The binder, an antibody Fv, covers a helical surface of a YlxR domain-containing protein from Actinomycetes, where hydrophobic side chains lie beside acidic ones, and reaches across to a neighbouring strand.

Target sequence: MRTCVGCRQCRPAAELVRLVADTGVNPPVVVIDHRKTMSGRGAWLHPDPECLGLAVQRKAFVRAFRIGGLTVDSDLLMREIESVATQRGRHKPATEEQVAEDMSTP

Starting design: VH: QVQLVQSGAEVKKPGSSVKVSCKASGYTFDRSAISWVRQAPGQGLEWIGGINIYYGTVNYNAKFQGRVTITVDKSTTTAYMELSSLRSEDTAVYFCARGRRYFLSGPMAVWGQGTTVTVSS VL: DIQMTQSPSSLSASVGDRVTITCKASQSVVFLLAWYQQKPGKAPKFLIYAASRLYSGVPDRFSGSGSGTDFTLTISSLQPEDFATYFCQQYLQYPSTFGQGTKLEIK

The predicted pose of the binder on its target:
Amino acid sequence: MRTCVGCRQCRPAAELVRLVADTGVNPPVVVIDHRKTMSGRGAWLHPDPECLGLAVQRKAFVRAFRIGGLTVDSDLLMREIESVATQRGRHKPATEEQVAEDMSTP
Amino acid sequence: QVQLVQSGAEVKKPGSSVKVSCKASGYTFDRSAISWVRQAPGQGLEWIGGINIYYGTVNYNAKFQGRVTITVDKSTTTAYMELSSLRSEDTAVYFCARGRRYFLSGPMAVWGQGTTVTVSS
Amino acid sequence: DIQMTQSPSSLSASVGDRVTITCKASQSVVFLLAWYQQKPGKAPKFLIYAASRLYSGVPDRFSGSGSGTDFTLTISSLQPEDFATYFCQQYLQYPSTFGQGTKLEIK
């Protein structure tokens, strides 16, 4: 169970994406940790534009990562989280129930 | 296809109550939200409130707090909005709309056809 | 409550014109802003979410821009079916609020 830094709901980690600061670039940037293998502090977020907007409003990434100069490219992240939501709906094996994680509309 | 079908028009006296139904079909009802919005004649849109169906949590616009109740029946995939202590200024078209799974206020991709409520003496 | 103010309240335009409608929020809504089209006697039709993301099936002559407090809906080349009233909506905080509407009429 993890808490979405946007809506503050506690949900199974499989429903969320992990975000981390990529400190290998300057300035540091928030990226999605698709494989959940990147080191450092993580933040968890529903793959929804609404949760991203709330997290940005609350400065949730700056607080979570405590890294100066951290950048958040909201447009890029929004496209990536929408892609994650679509892929999760398409990549489930045909014999398993399809989870309707399609929250892209709206 | 995704559809929201509302109950028919109502004519009501001041002081009475109205309960509007909104039947959903064509999608997973339990993983969405239903919002209620009204539009008085010649006026803009006003958000009344909404319900997260999975959690059963509701939020109301404070303007209607104490007079509105929003409920769902998961077995019939039907949402309800009941507005009590009706006044003439409650005359409006009432819409239900499908919201996001965790956000009750919008955005709203699918709308019911609207239910006209007329409050007159 | 966050007030949403649209400009203009109405405008007249011809088929083929480029039209711009603005929406101002009384405080930042980040990018949690939607646009709707409504024709008389009909429910609103969803156009744009997250300020700039086009809903599936909406013609690409519609576009949205802005963040914070200032937002714009643009129709690049008006078609006969675009004459309607347009509403913006902030959905960042409860209660969600709508602009008063912009009526787009045929000249």
């Amino acid at each position: 169970m993890r808490t979405c830094v946007g809506c503050r709901q506690c949900r199974p980690a499989a429903e969320l994406v992990r975000l981390v600061a990529d400190t290998g670039v300057n300035p540091p940037v928030v990226v999605i940790d698709h494989r959940k293998t990147m080191s450092g502090r993580g933040a968890w977020l529903h793959p929804d534009p609404e949760c991203l907007g709330l997290a940005v409003q609350r400065k949730a990434f700056v607080r979570a990562f405590r890294i100066g100069g951290l950048t958040v490219d909201s447009d890029l992240l929004m496209r990536e989280i929408e892609s994650v939501a679509t892929q999760r709906g398409r990549h489930k094996p045909a014999t398993e129930e399809q989870v309707a994680e399609d929250m892209s509309t709206p | 296809q995704v559809q929201l079908v509302q109950s028919g028009a109502e004519v009501k006296k001041p002081g009475s109550s109205v309960k509007v139904s909104c039947k959903a079909s064509g999608y997973t009802f339990d993983r969405s939200a239903i919002s209620w919005v009204r539009q008085a004649p010649g006026q803009g849109l006003e958000w009344i409130g909404g319900i997260n169906i999975y959690y059963g949590t509701v939020n109301y616009n404070a303007k209607f707090q104490g007079r509105v109740t929003i409920t769902v029946d998961k077995s019939t995939t039907t949402a309800y909005m009941e507005l009590s202590s009706l006044r003439s200024e409650d005359t409006a078209v009432y819409f239900c709309a499908r919201g996001r799974r965790y956000f009750l206020s919008g955005p709203m991709a699918v709308w019911g056809q609207g239910t006209t409520v007329t409050v007159s003496s | 409550d966050i007030q949403m103010t649209q400009s203009p309240s109405s405008l007249s335009a011809s088929v083929g014109d480029r039209v711009t409608i603005t929406c101002k929020a009384s405080q930042s809504v980040v990018f949690l802003l939607a646009w709707y089209q409504q024709k008389p006697g009909k429910a609103p039709k969803f156009l744009i979410y997250a300020a700039s993301r086009l809903y599936s099936g909406v013609p690409d002559r519609f576009s949205g821009s802005g963040s914070g407090t200032d937002f714009t809906l643009t129709i690049s080349s008006l078609q006969p079916e675009d004459f309607a009233t347009y509403f913006c909506q902030q959905y960042l905080q409860y209660p969600s609020t709508f602009g008063q509407g912009t009526k787009l009429e045929i000249k």

Binder residues carry the prefix H: (heavy chain) or L: (light chain) and are numbered sequentially along each chain; target residues have no prefix. At the outset, the light chain lies over Gly53, Leu54, Gln57 and Met78, CDR-H3 meets Asp48 and Glu50, and CDR-H2 touches the strand at Arg11. All structures and mutational effects described here come from computation rather than experiment.

## Mutant 1: two arginines in CDR-H3

H:Arg100Trp and H:Arg101Asn together have a negative predicted effect. In the starting design, H:Arg100 forms salt bridges with Asp48 and Glu50, while H:Arg101 rests against Met103. The mutant cannot be placed reliably on the target. Removing positive charge beside an acidic patch is a plausible cause, although the two mutations cannot be judged separately.

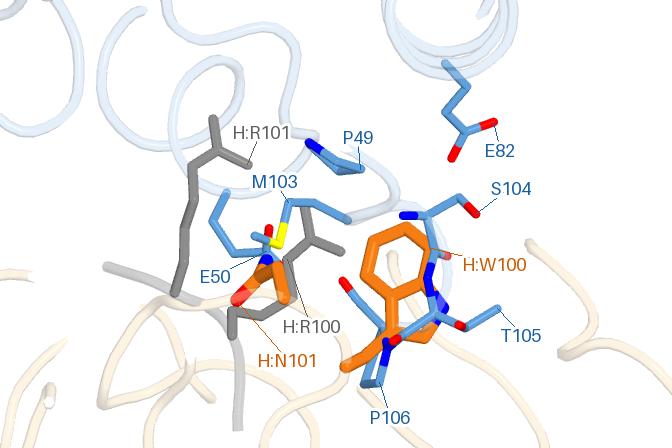
H:Arg100Trp and H:Arg101Asn overlaid on the earlier pose near Glu50 and Met103, with old side chains gray, new ones orange and target residues blue. Throughout, dashed lines are the polar contacts of just the one model drawn; some don't hold up in repeat predictions, and the text doesn't count them.

## Mutant 2: a larger ring in CDR-L1

With L:Phe31Trp, the design is expected to be a stronger binder. The phenylalanine contacts Leu52, Gly53, Ser74 and Met78. Tryptophan keeps these partners, reaches Pro49 and hydrogen-bonds to its backbone, so the broader ring and its NH donor probably account for the gain. The pose shifts, costing H:Tyr55 its hold on Arg11. This mutant becomes the current lead.

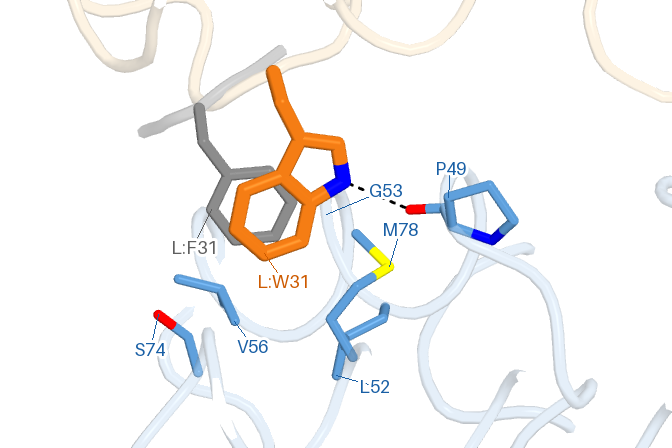
L:Phe31Trp among Pro49, Leu52, Gly53, Ser74 and Met78.

## Mutant 3: two heavy-chain loops

The combination of H:Asn52Ile and H:Tyr102Gly is predicted to be tolerated, leaving the current lead in place. The asparagine has no stable partner, and isoleucine only grazes Asp102. Glycine gives up the tyrosine's packing against Gln9, but in the shifted pose H:Arg98 pairs with Glu97, which may offset the loss.

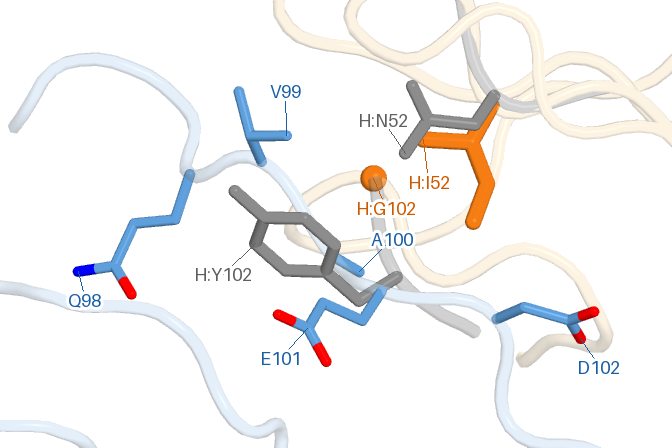
H:Tyr102Gly and H:Asn52Ile near target residues Gln98 to Asp102, with the old binder overlaid on the new pose.

## Mutant 4: glycine in CDR-L1

L:Leu32Gly is predicted to be severely damaging. The leucine sits against Glu50, Gly53 and Leu54, and without it no dependable binding mode emerges. Because Gly53 has no side chain, it leaves a shallow hollow on the helix, which leucine presumably fills and glycine cannot.

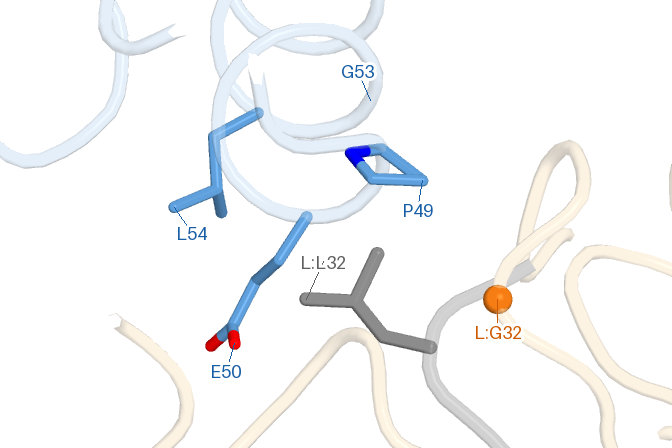
L:Leu32Gly opposite Glu50, Gly53 and Leu54.

## Mutant 5: the CDR-L2 tyrosine

The predicted effect of L:Tyr55His is neutral, and the mutant is not kept. Tyrosine leans on Glu96 in a target loop, whereas histidine makes no lasting contact. As the pose adjusts, H:Arg100 loses its salt bridge to Asp48 and H:Arg101 settles against that residue. The tyrosine's contact appears dispensable.

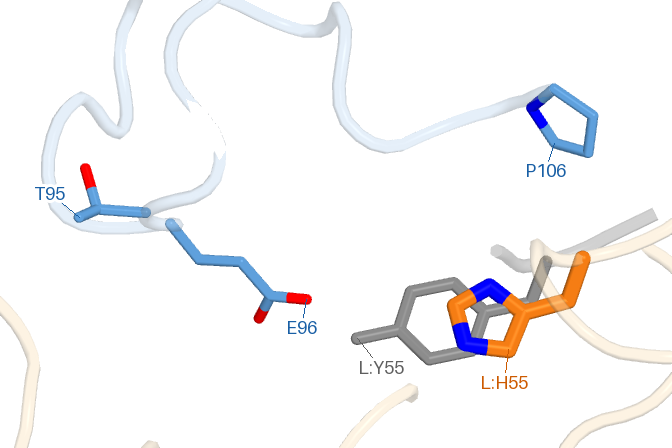
L:Tyr55His near Thr95 and Glu96.

## Mutant 6: both CDR3 loops

A mutant carrying H:Arg100Asn, H:Tyr102Ser and L:Tyr91Phe is expected to be a weaker binder. In the current lead, these positions supply the salt bridges to Asp48 and Glu50, packing against Gln9, and a hydrogen bond to Glu50, respectively. The mutant's placement is uncertain. Withdrawing both a charge and a hydroxyl from around Glu50 may be costly, but no single mutation can be blamed.

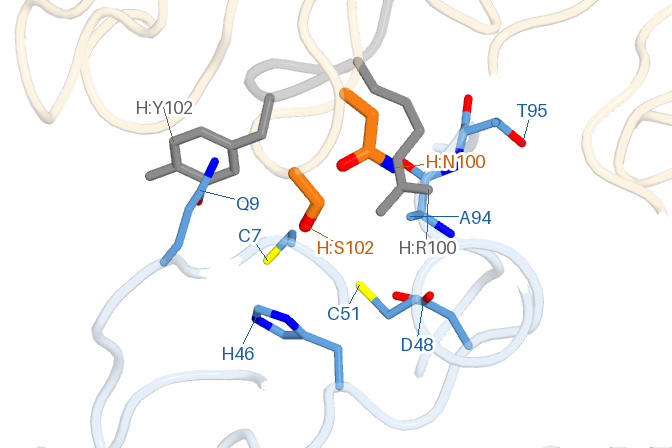
H:Arg100Asn and H:Tyr102Ser with Gln9, His46, Asp48, Ala94 and Thr95.

## Mutant 7: isoleucine in CDR-H2

On its own, H:Asn52Ile is predicted to be tolerated, with no gain to carry forward. Neither side chain engages the target consistently. Elsewhere, H:Tyr55 picks up Gln9 and H:Tyr102 picks up His46, while L:Leu32 loses Gly53. Read with mutant 3, this suggests that the H:Tyr102 ring also matters little at this stage.

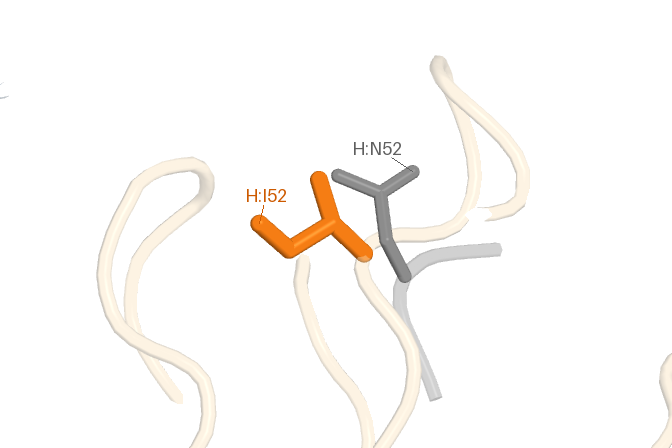
H:Asn52Ile, with no target residue close enough to be drawn.

## Mutant 8: valine in CDR-H3

H:Arg100Val leaves predicted binding about the same, and the current lead stands. Valine retains the arginine's contact with Ala94 but cannot form its salt bridges to Asp48 and Glu50. In the shifted pose, neighbouring H:Arg101 pairs with Asp48 instead. That compensation, impossible in mutant 1, may explain why the lost charge costs so little here.

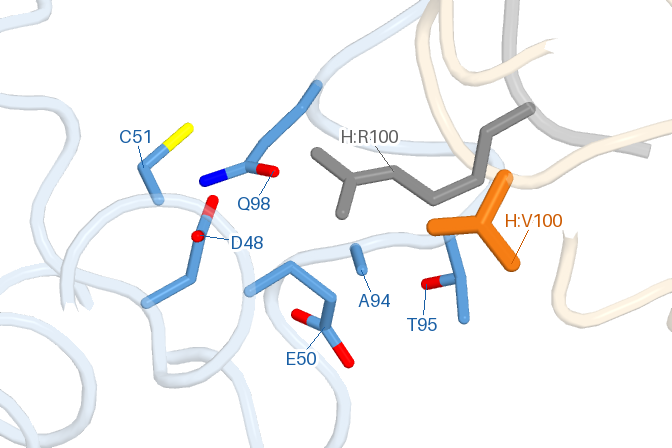
H:Arg100Val near Asp48, Glu50, Ala94 and Thr95.

## Mutant 9: three light-chain positions

Together, L:Tyr55His, L:Tyr91Thr and L:Gln93Asp are predicted to be highly advantageous, and all three enter the current lead. Their own contacts do not explain this: L:His55 lets go of Glu96, L:Thr91 merely brushes Glu50 where tyrosine packed and hydrogen-bonded, and neither L:Gln93 nor L:Asp93 has a regular partner.

The pose changes, however. H:Asn52 now hydrogen-bonds to Gln9, and H:Tyr55 lies against Gln9 and bonds to the Cys10 backbone. This engagement of the strand may be the source of the gain. L:Tyr55His was neutral alone, which points to the CDR-L3 mutations or to the combination.

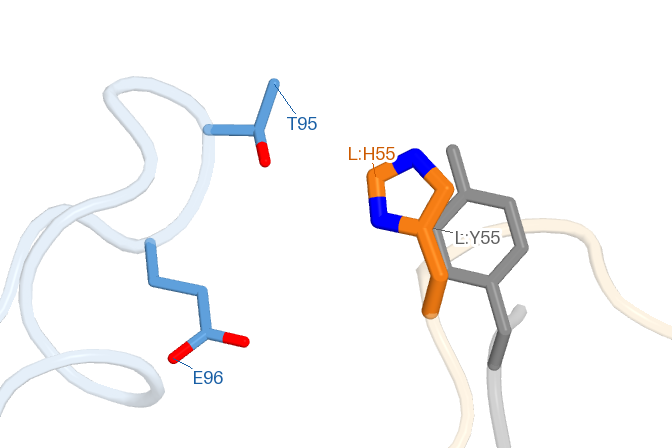
L:Tyr55His shown with Thr95 and Glu96.

## Mutant 10: a glycine and a tyrosine

For H:Gly99Tyr with L:Tyr94Leu, the predicted effect is positive, so both are carried forward. These positions, in CDR-H3 and CDR-L3, make no persistent contact before or after mutation, and the hydrogen bond from H:Asn52 to Gln9 disappears. The contacts therefore offer no explanation; an influence on loop shape is possible.

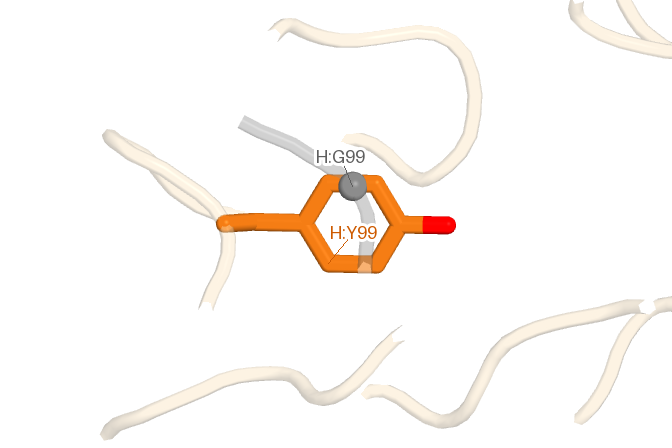
H:Gly99Tyr, with no target residue within drawing distance.

## Mutant 11: charge reversal in CDR-H1

H:Arg31Asp is expected to give a stronger binder and joins the current lead. The arginine pairs with Glu101 in the starting design, but by now it sits close to the target's Arg11, a like charge. Aspartate turns that likely repulsion into a salt bridge. With the accompanying shift, H:Asn52 regains its bond to Gln9, H:Tyr55 bonds to the Arg8 backbone, and H:Tyr102 meets Arg11.

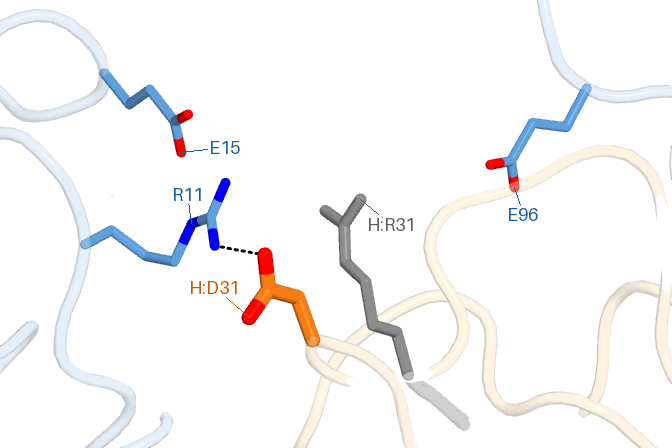
H:Arg31Asp with Arg11, Glu15 and Glu96.

## Mutant 12: the CDR-H3 proline

The predicted effect of H:Pro107Arg is strongly negative. Proline rests against Glu50; arginine keeps that contact and adds a salt bridge and a hydrogen bond from its own backbone. Yet the pose moves, H:Arg100 loses its bridge to Glu50, H:Phe103 leaves the same residue, and H:Tyr55 releases Arg8. The new arginine seems to displace established partners, and the loop may also miss proline's rigidity.

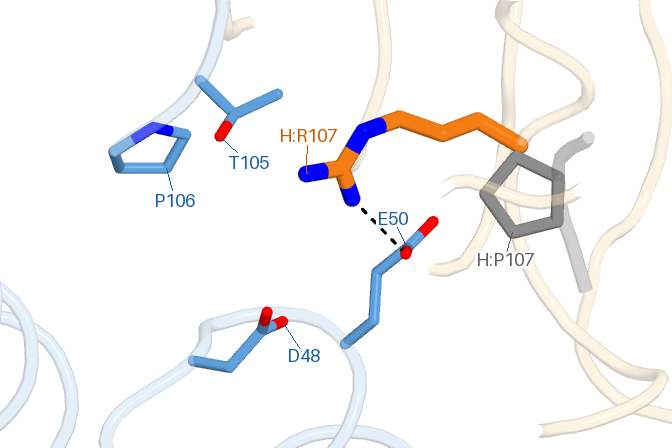
H:Pro107Arg beside Asp48 and Glu50.

## Mutant 13: CDR-H3 and CDR-L1 together

Combining H:Tyr102Ala, H:Ala109His and L:Trp31Gln yields what is expected to be a much weaker binder. H:Tyr102 covers Gln9, Arg11 and His46, whereas alanine scarcely reaches Gln9. Neither H:Ala109 nor its replacement holds a contact. L:Gln31 preserves the hydrogen bond to the Pro49 backbone and the contact with Met78, but abandons Leu52, Gly53 and Ser74. Lost aromatic packing is the likeliest cause, though the share of each mutation is unknown.

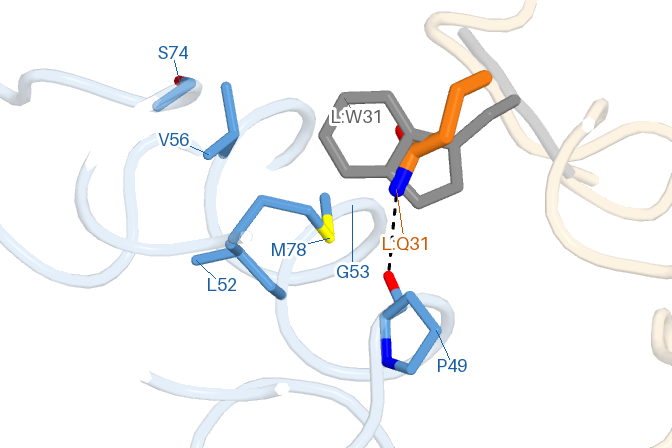
L:Trp31Gln among Pro49, Leu52, Gly53, Ser74 and Met78.

## Mutant 14: the CDR-L2 arginine

L:Arg53His is predicted to be tolerated but does not displace the current lead. The salt bridge to Glu82 becomes a hydrogen bond, and the histidine ring gains contact with Pro49, while H:Tyr102 slips off His46. A polar contact plus some packing appears to be a fair exchange for the ion pair.

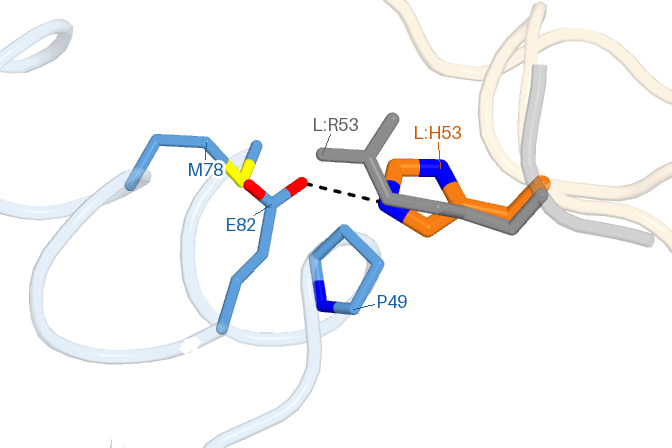
L:Arg53His with Pro49, Met78 and Glu82.

## Mutant 15: aspartate in CDR-L3

A large negative effect is predicted for L:Leu92Asp. The leucine lies against Gln57 on the helix, and the mutant finds no convincing pose. Aspartate is shorter and costly to strip of water, so it probably cannot replace this nonpolar packing.

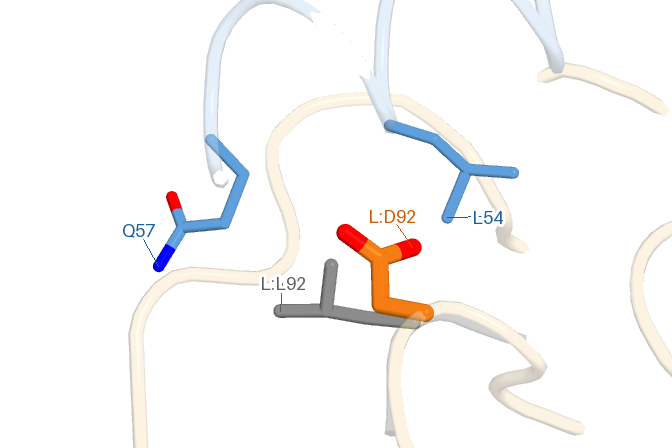
L:Leu92Asp overlaid on the earlier pose, next to Leu54 and Gln57.

## Mutant 16: methionine in CDR-H3

H:Arg100Met is predicted to be very damaging. Methionine touches Glu50 but forfeits the salt bridges to Asp48 and Glu50, and a new hydrogen bond from the L:Ala50 backbone to Glu50 does not appear to compensate. Since valine is tolerated in mutant 8, the need for charge may depend on the background. In the current lead H:Arg101 already pairs with Asp48, perhaps leaving nothing in reserve.

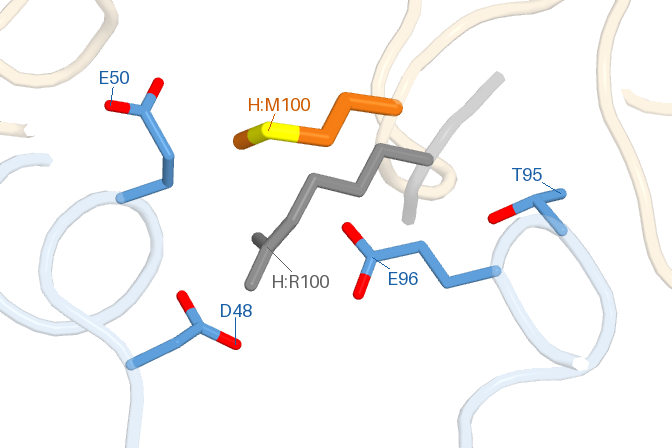
H:Arg100Met near Asp48, Glu50, Thr95 and Glu96.

## Mutant 17: tryptophan for the CDR-L1 leucine

The L:Leu32Trp mutant is expected to be a far weaker binder. Leucine fits against Glu50, Gly53 and Leu54, whereas with tryptophan the complex cannot be modelled with confidence. Glycine fares similarly, suggesting a site selective for size, which the smallest residue leaves empty and the largest overcrowds.

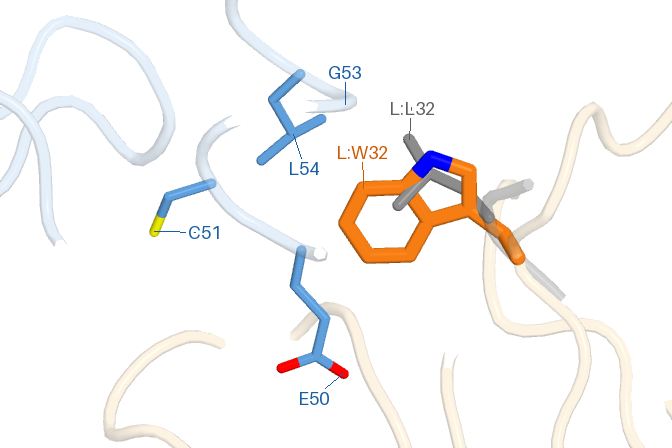
L:Leu32Trp facing Glu50, Cys51, Gly53 and Leu54.

## What the target asks of a binder

The best design is mutant 11, predicted to bind far more strongly than the starting design. It carries H:Arg31Asp, H:Gly99Tyr, L:Phe31Trp, L:Tyr55His, L:Tyr91Thr, L:Gln93Asp and L:Tyr94Leu.

Final design: VH: QVQLVQSGAEVKKPGSSVKVSCKASGYTFDDSAISWVRQAPGQGLEWIGGINIYYGTVNYNAKFQGRVTITVDKSTTTAYMELSSLRSEDTAVYFCARYRRYFLSGPMAVWGQGTTVTVSS VL: DIQMTQSPSSLSASVGDRVTITCKASQSVVWLLAWYQQKPGKAPKFLIYAASRLHSGVPDRFSGSGSGTDFTLTISSLQPEDFATYFCQQTLDLPSTFGQGTKLEIK

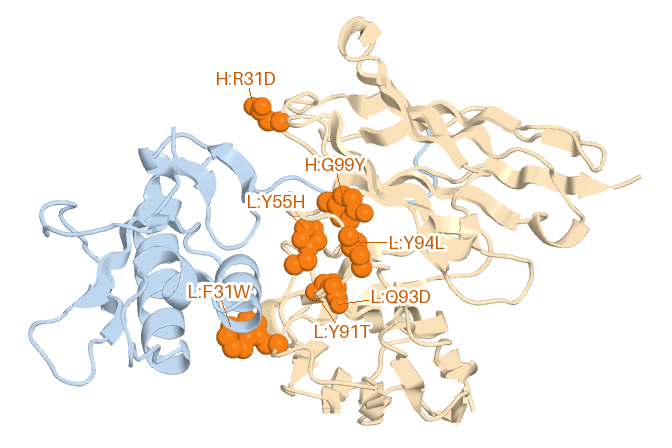
The final complex, with the target pale blue, the binder pale orange and side chains that differ from the start as orange spheres.

On the helical face, the predictions favor closely fitted hydrophobic side chains: the broad ring of L:Trp31 across Leu52, Gly53, Ser74 and Met78, bonded to the Pro49 backbone; the medium-sized L:Leu32 over Gly53 and Leu54; and L:Leu92 against Gln57.

Around that core, they favor complementary charge and hydrogen bonding. H:Arg100 and H:Arg101 serve the acidic patch of Asp48 and Glu50, H:Asp31 faces Arg11, and either L:Arg53 or a histidine suits Glu82. H:Asn52, H:Tyr55 and H:Tyr102 hold the strand, while H:Phe103 and H:Pro107 pack around Glu50. The retained CDR-L3 mutations, L:Tyr55His and H:Gly99Tyr show a benefit only within their groups.

The predictions argue against a much smaller or larger residue in place of L:Leu32, an acid in place of L:Leu92, positive charge opposite Arg11, and stripping several aromatic contacts at once. They also disfavor neutralizing H:Arg100 in the final arrangement, or replacing H:Pro107 with an arginine that appears to compete for Glu50.